# Substitutions in a nanobody against thioredoxin domain-containing protein 17

The target is thioredoxin domain-containing protein 17 from Neoptera.

Target sequence: MQCMCCSAAAKDENGESWCPYCVKAEPVIHDALKKAPDNSHFVHVDVGERAYWKDLNCPFRKDPNTHLIFLPTLLRWKQPQRLDGERCSNKDLVEMMFEDED

Starting nanobody, numbered sequentially rather than by an antibody scheme: EVQLVESGGGVVQPGGSLRLSCAASGFTFSTYFMHWVRQAPGKGPEWVSSIRSKDGRQLYADSVKGRFTISRDNSKNTLYLQMNSLRPEDTALYYCARTKKFLITTYEEDFRKYYSSQGTLVTVSS

Predicted structure:
Amino acid sequence: MQCMCCSAAAKDENGESWCPYCVKAEPVIHDALKKAPDNSHFVHVDVGERAYWKDLNCPFRKDPNTHLIFLPTLLRWKQPQRLDGERCSNKDLVEMMFEDED
Amino acid sequence: EVQLVESGGGVVQPGGSLRLSCAASGFTFSTYFMHWVRQAPGKGPEWVSSIRSKDGRQLYADSVKGRFTISRDNSKNTLYLQMNSLRPEDTALYYCARTKKFLITTYEEDFRKYYSSQGTLVTVSS
């Protein structure tokens, strides 16, 4: 299982992230990863600065494998499963993203 | 043809209860994730609850945890939502939806792929 979390790490002038949902989701995702199957692969991708993300031509918005609309986005690579926005801070949903579905 | 038909909505006072039903036909109900989604006037769709196909695991939005209970009866092809301790902010049109895989997103068009029903209206007011 291959999962990717696309989020923002950059801080504004007050030392706060320009992506508050990304900050809230981070500990939830890291805790859930502890329960992921041993053969899981996880990649964290920083989408960069706010201006870069807000540009509608941003590569993360246009890339067919990511096609991002909201941050954060937790997705399964090349599969339809994803969570976005405040749902990435819901422990049960995030844990389910790392479970086998079969 | 796939059909999902919601019922059980109505007008209720704050603190009251309602039970919604979603009758499903035209597909193998037991193999799908089932979802409740709601849309308040002037707002985009909001995911409420889901129930997994294989083990019946229940998932809830933080705004409804402890008040709502999702369930399914595979022998009747019916999904349920028991809503207790209702609040005015629960006022919305409620839809059921199905997906083969676990998928929850805020993008409105993605939800439209998974439901084609009229919904059932819940109004919580004095």

All structures and binding changes here are a model's predictions for each variant, not measurements.

## Design 1: R52W and I104Q

Problem: State whether R52W with I104Q is favourable or unfavourable for binding.

Solution: Strongly unfavourable, in the prediction. In the starting binder, R52 lies against target M96 and forms a salt bridge with target E99, while I104 rests on target R87. Tryptophan removes a charge and glutamine makes a nonpolar position polar. The variant cannot be placed reliably, and either change could be responsible. The start remains the running best.

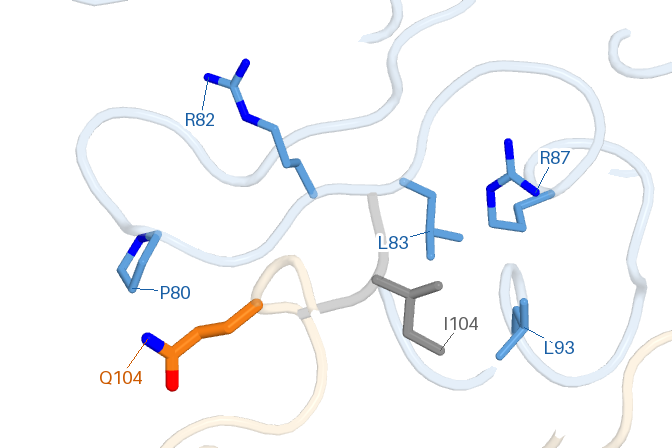
I104Q is laid onto the earlier pose near target R82, L83, R87 and L93, with the old side chain gray, the new one orange and target residues blue. Dashes in these pictures mark polar contacts in a single prediction; the description keeps to bonds found in a majority of the models.

## Design 2: F102Y and I104L

Problem: Do F102Y and I104L together tend to improve or spoil binding?

Solution: They seem to do neither in the model. Binder F102 touches target L93, M96 and M97 and has a backbone hydrogen bond with target E101; the more polar tyrosine lies against target P80 and Q81 instead. Binder L104 trades packing against target R87 for a backbone hydrogen bond to it. Neither substitution is kept.

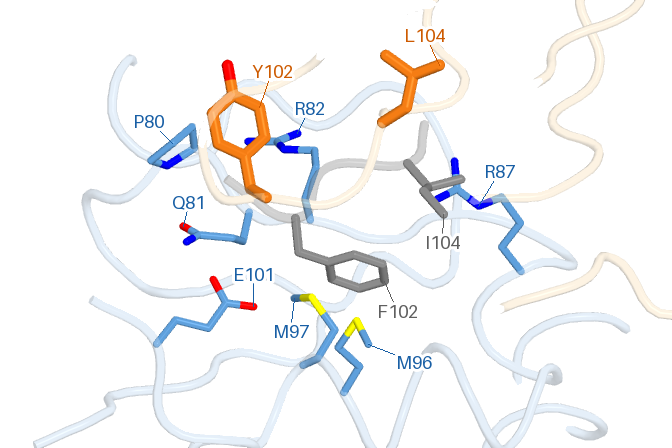
F102Y and I104L appear with target P80, Q81, R87, M96 and M97.

## Design 3: F102P

Problem: Is F102P likely to strengthen binding?

Solution: No, it is predicted to weaken it greatly. The binder gives up the ring that covers target L93, M96 and M97, and no dependable complex emerges. Proline probably reaches too little of this hydrophobic patch, and its restricted backbone may also distort the loop.

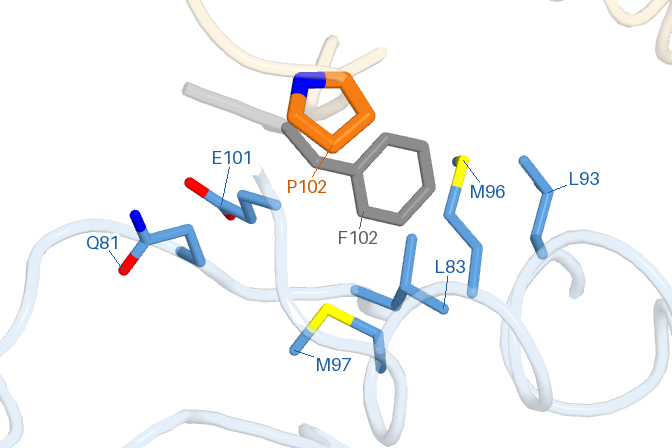
F102P is shown among target L83, L93, M96 and M97.

## Design 4: F33P and L59A

Problem: State whether F33P with L59A is favourable or unfavourable for binding.

Solution: Neither; the pair looks neutral in the prediction. Binder position 33 loses its contact with target M96. Of target D92, L93 and M96, all touched by binder L59, alanine retains only L93. Binder F102 also lets go of target M97.

New contacts may compensate: binder W47, K54 and L103 now meet target R87, E101 and M96, respectively. The start is still the running best.

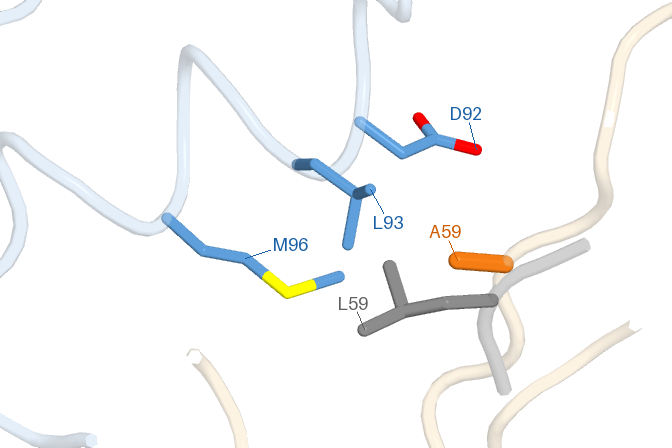
L59A is shown beside target D92, L93 and M96.

## Design 5: F33R and R52G

Problem: Would you expect F33R with R52G to improve or spoil binding?

Solution: The pair spoils predicted binding badly. Both original binder residues lean on target M96, and R52 also pairs with target E99. Glycine has no side chain to do either job, and an arginine at 33 apparently cannot stand in, although the variant's placement is too uncertain to confirm this.

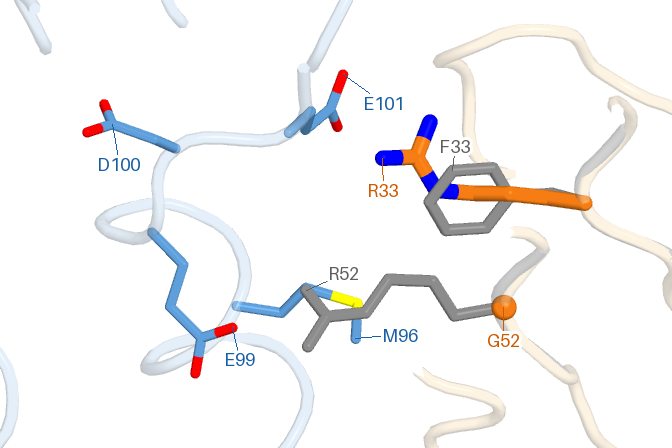
F33R and R52G are overlaid on the earlier pose near target M96, E99, D100 and E101.

## Design 6: F33I and T105D

Problem: Are F33I and T105D likely to strengthen binding?

Solution: No, modelled binding is far weaker, with no trustworthy arrangement of the two chains. Beforehand, binder F33 contacts target M96, and binder T105 only grazes target R87. Since design 4 tolerates losing the ring at 33, repulsion between the new aspartate and nearby target D84 is a plausible cause, but it is not tested alone.

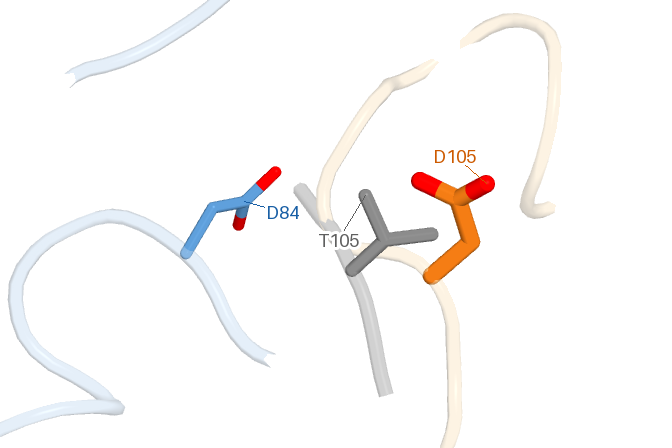
T105D is overlaid on the earlier pose beside target D84.

## Design 7: F102L

Problem: State whether F102L is favourable or unfavourable for binding.

Solution: Strongly favourable, in the prediction. Binder L102 keeps contact with target M96 and M97, gives up L93 and E101, and gains L83 along with a backbone-to-backbone hydrogen bond to target R82. The smaller, branched side chain may let the loop settle against the target strand while still covering hydrophobic surface.

Elsewhere, binder L103 meets target R82, and target R87 gains packing from binder W47 and a backbone hydrogen bond with binder I104. Binder R57 loses its salt bridge to target E95, and binder T106 its packing against target R87. F102L is carried forward in the new running best.

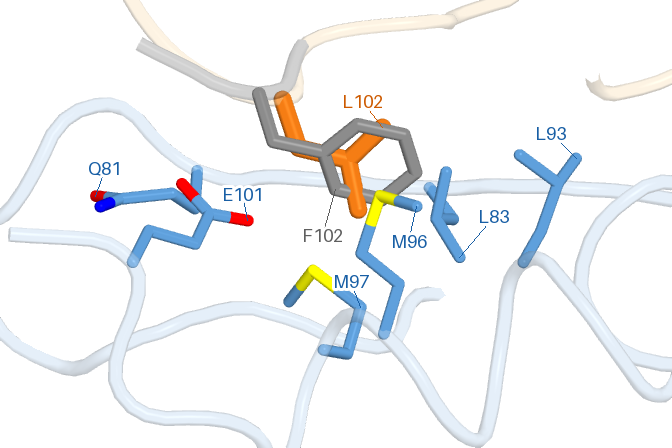
F102L is shown with target L83, L93, M96, M97 and E101.

## Design 8: I104Y and T105Q

Problem: Do I104Y and T105Q together tend to improve or spoil binding?

Solution: They are predicted to spoil it severely. In the running best, binder I104 nestles among target L83, R87 and L93, with backbone hydrogen bonds to target R82 and R87. Binder T105 rests against target R82 and D84. Both replacements are larger and may crowd this region, but the model offers no reliable structure to check.

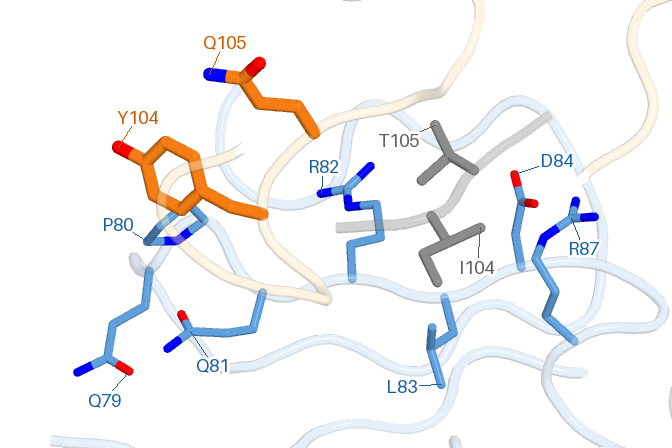
I104Y and T105Q are laid onto the earlier pose near target R82, L83, D84 and R87.

## Design 9: L59I and L102F

Problem: Are L59I and L102F likely to strengthen binding?

Solution: No, computed binding falls sharply. Binder I59 keeps target D92 and M96 but misses L93. Binder F102 returns to target L93, M96 and M97, with backbone hydrogen bonds to target Q81 and E101 in place of R82. Binder K101 also leaves target P80 and Q81. Undoing F102L probably explains much of the loss, though L59I may contribute.

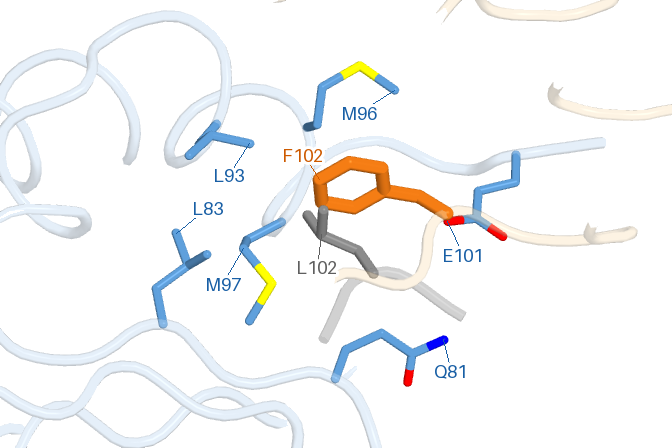
L102F appears with target Q81, L83, L93, M96, M97 and E101.

## Design 10: I104V and T105S

Problem: State whether I104V with T105S is favourable or unfavourable for binding.

Solution: Very unfavourable, according to the model. Binder V104 retains the backbone hydrogen bond to target R87 but loses isoleucine's packing and its bond to target R82. Binder S105 still touches target R82 and hydrogen-bonds to target D84. Binder L102 also loses its bond to target R82 and its contact with M97. Trimming one carbon from each side chain seems enough to unseat the loop.

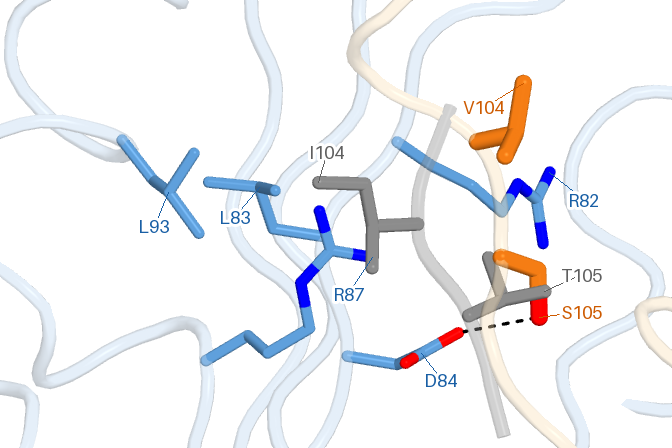
I104V and T105S are shown with target R82, L83, D84, R87 and L93.

## Design 11: F33L and L59F

Problem: Would you expect F33L with L59F to improve or spoil binding?

Solution: The pair greatly spoils predicted binding and leaves the binder's position uncertain. Binder F33 and L59 both contact target M96 in the running best, and L59 also touches target D92 and L93. Design 4 tolerates smaller residues at both positions, so a bulky ring at 59 may crowd the target helix, although that earlier design lacks F102L.

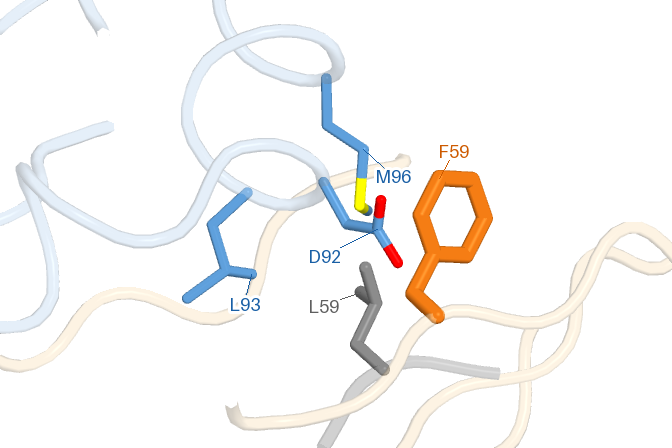
L59F appears beside target D92, L93 and M96.

## Design 12: L59D and L102D

Problem: Are L59D and L102D likely to strengthen binding?

Solution: No, they are expected to weaken it drastically. Between them, the two binder leucines cover target L83, L93, M96 and M97; with aspartates, no convincing complex forms. Burying charges against nonpolar surface is costly, and target D92 may also repel binder D59. The two effects cannot be separated here.

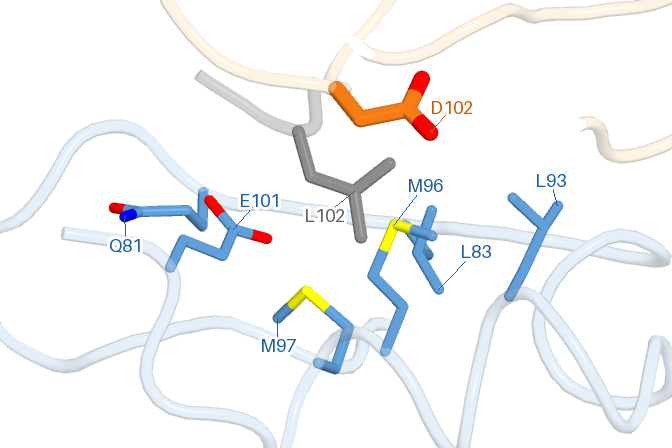
L102D is overlaid on the earlier pose among target L83, L93, M96 and M97.

## Design 13: T105R and T106R

Problem: State whether T105R with T106R is favourable or unfavourable for binding.

Solution: Highly unfavourable, as modelled. Binder R105 keeps contact with target R82 but loses D84. Binder R106 still touches target F70 but lacks threonine's hydrogen bonds to target D84 and R87. Neither arginine pairs with the acidic D84, perhaps because they are too long or are repelled by target R82 and R87.

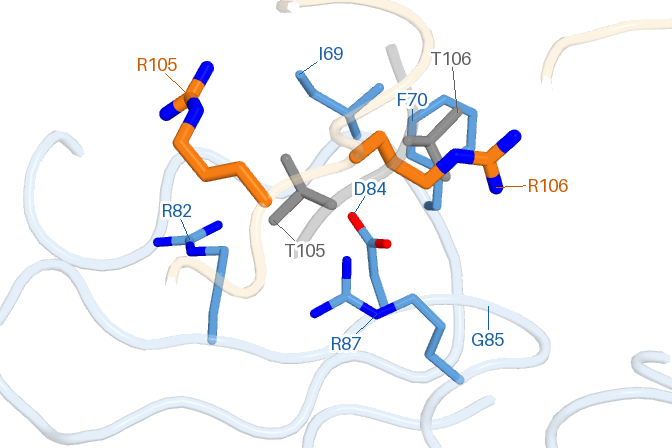
T105R and T106R appear with target F70, R82, D84 and R87.

## Design 14: K54Y

Problem: Does the K54Y substitution tend to improve or spoil binding?

Solution: It spoils computed binding severely, and the binder has no dependable placement. Binder K54 only brushes target D100 and E101, so direct contacts do not explain so large a loss. Lysine may supply longer-range attraction to the target's acidic tail, which tyrosine cannot.

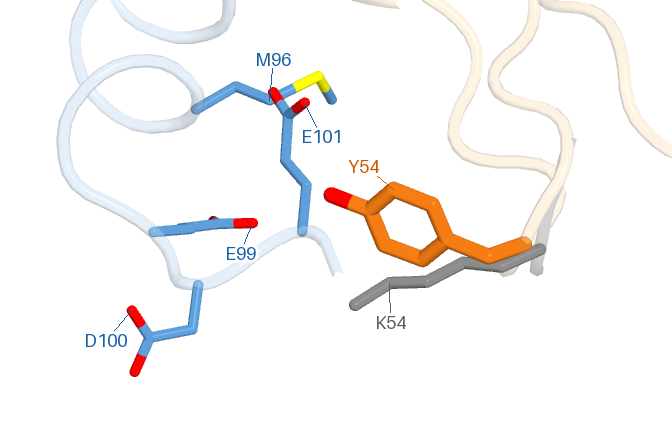
K54Y is laid onto the earlier pose near target E99, D100 and E101.

## Design 15: L102Q

Problem: Is L102Q likely to strengthen binding?

Solution: No, predicted binding is much weaker. Binder L102 sits against target L83, M96 and M97, whereas the glutamine variant cannot be positioned with confidence. Glutamine could in principle make the same backbone bond to target R82, so the likely trouble is its polar amide in a nonpolar site.

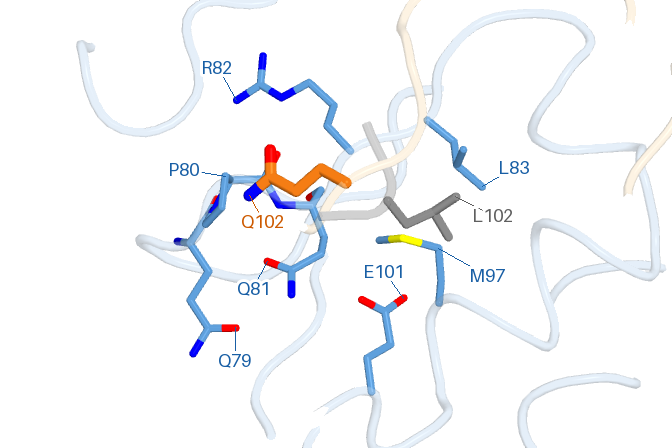
L102Q is overlaid on the earlier pose near target Q81, R82, L83 and M97.

## Design 16: L102M and L103P

Problem: State whether L102M with L103P is favourable or unfavourable for binding.

Solution: Very unfavourable, in the prediction. Of leucine's partners, binder M102 retains only target M96, and the backbone bond to target R82 disappears. Binder position 103 goes from resting on target R82 to skimming target Q81. Methionine's different shape or proline's constraint on the loop could each be the cause.

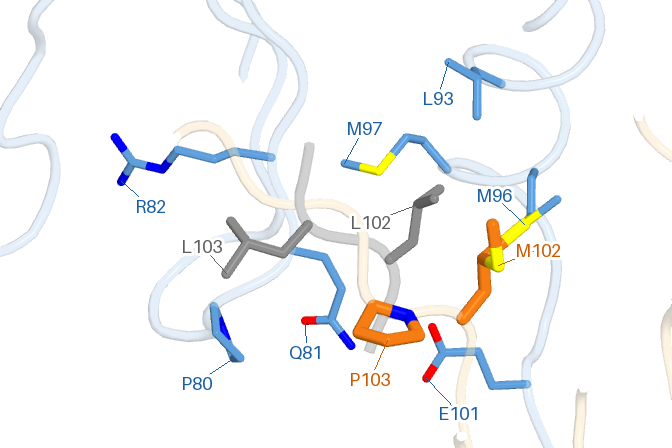
L102M and L103P are shown with target Q81, R82, M96 and M97.

## Design 17: L103V and T106N

Problem: Would you expect L103V with T106N to improve or spoil binding?

Solution: The pair improves predicted binding. Binder position 103 shifts its packing from target R82 to P80. Binder N106 keeps the backbone hydrogen bond to target D84 but loses threonine's other bonds to target D84 and R87 and its contact with target F70. Valine may fit well against the proline ring, but the contacts do not clearly explain the gain. Both substitutions join the running best.

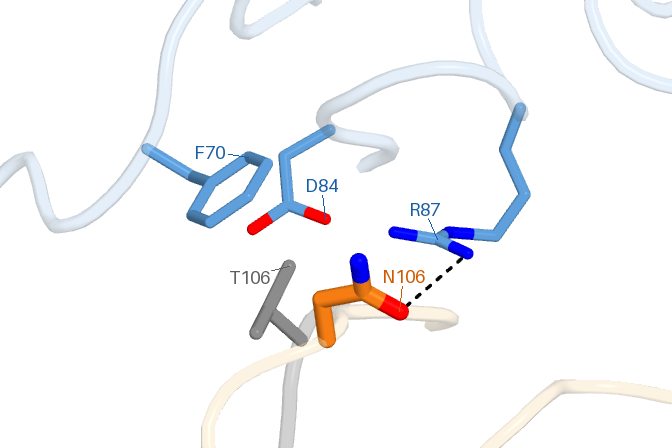
T106N appears with target F70, D84 and R87.

## Design 18: R52F

Problem: Is R52F likely to strengthen binding?

Solution: No, it is predicted to weaken it greatly, with no reliable complex to inspect. Binder R52 both lies against target M96 and forms a salt bridge with target E99. Phenylalanine could offer packing but no charge. Together with the designs carrying tryptophan or glycine here, this suggests that the salt bridge matters.

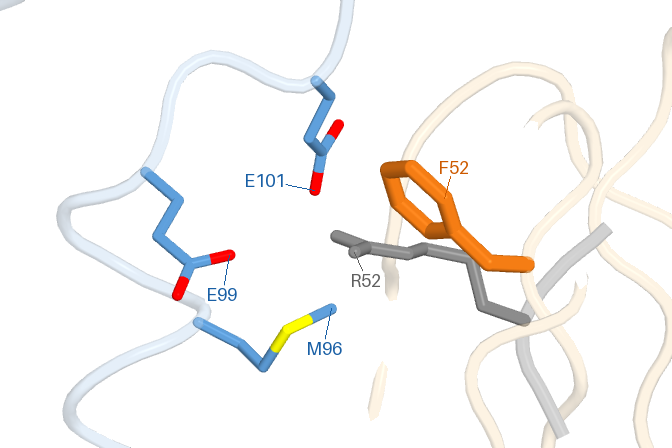
R52F is shown beside target M96, E99 and E101.

## What this target wants from a binder

The overall best is design 17, which carries F102L, L103V and T106N. Its interface is modelled with confidence, and its predicted binding is far better than that of the start.

Its sequence: EVQLVESGGGVVQPGGSLRLSCAASGFTFSTYFMHWVRQAPGKGPEWVSSIRSKDGRQLYADSVKGRFTISRDNSKNTLYLQMNSLRPEDTALYYCARTKKLVITNYEEDFRKYYSSQGTLVTVSS

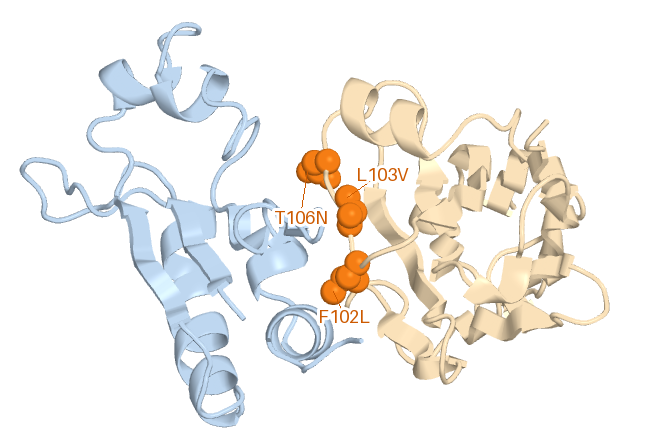
The whole final complex is shown with the target pale blue, the binder pale orange and the side chains that differ from the start as orange spheres.

The predictions favour well-fitted nonpolar side chains over target L83, L93, M96 and M97. The clearest case is leucine at binder position 102, which far outperforms phenylalanine and glutamine. Binder I104, W47, L59 and F33 complete this cover, although shrinking the last two together is tolerated in the starting design.

They also favour a binder loop that follows the target strand, with backbone hydrogen bonds from binder L102 and I104 to target R82, and from binder N106 to target D84. Isoleucine at 104 with threonine at 105 suits this arrangement, as does valine at 103 with asparagine at 106; the evidence for each comes from paired substitutions.

Around this core, the predictions favour positive charge facing the target's acidic residues. Binder R52 pairs with target E99, binder R57 with target D92 and E99, and binder K65 with target D92. Binder K54 also appears worth keeping.

The predictions argue against aromatic replacements at binder positions 52 and 54, and against proline or glutamine at 102. With less certainty about the individual causes, they also disfavour aspartates on the hydrophobic patch, arginines at 105 and 106, and enlarging or trimming 104 and 105 together.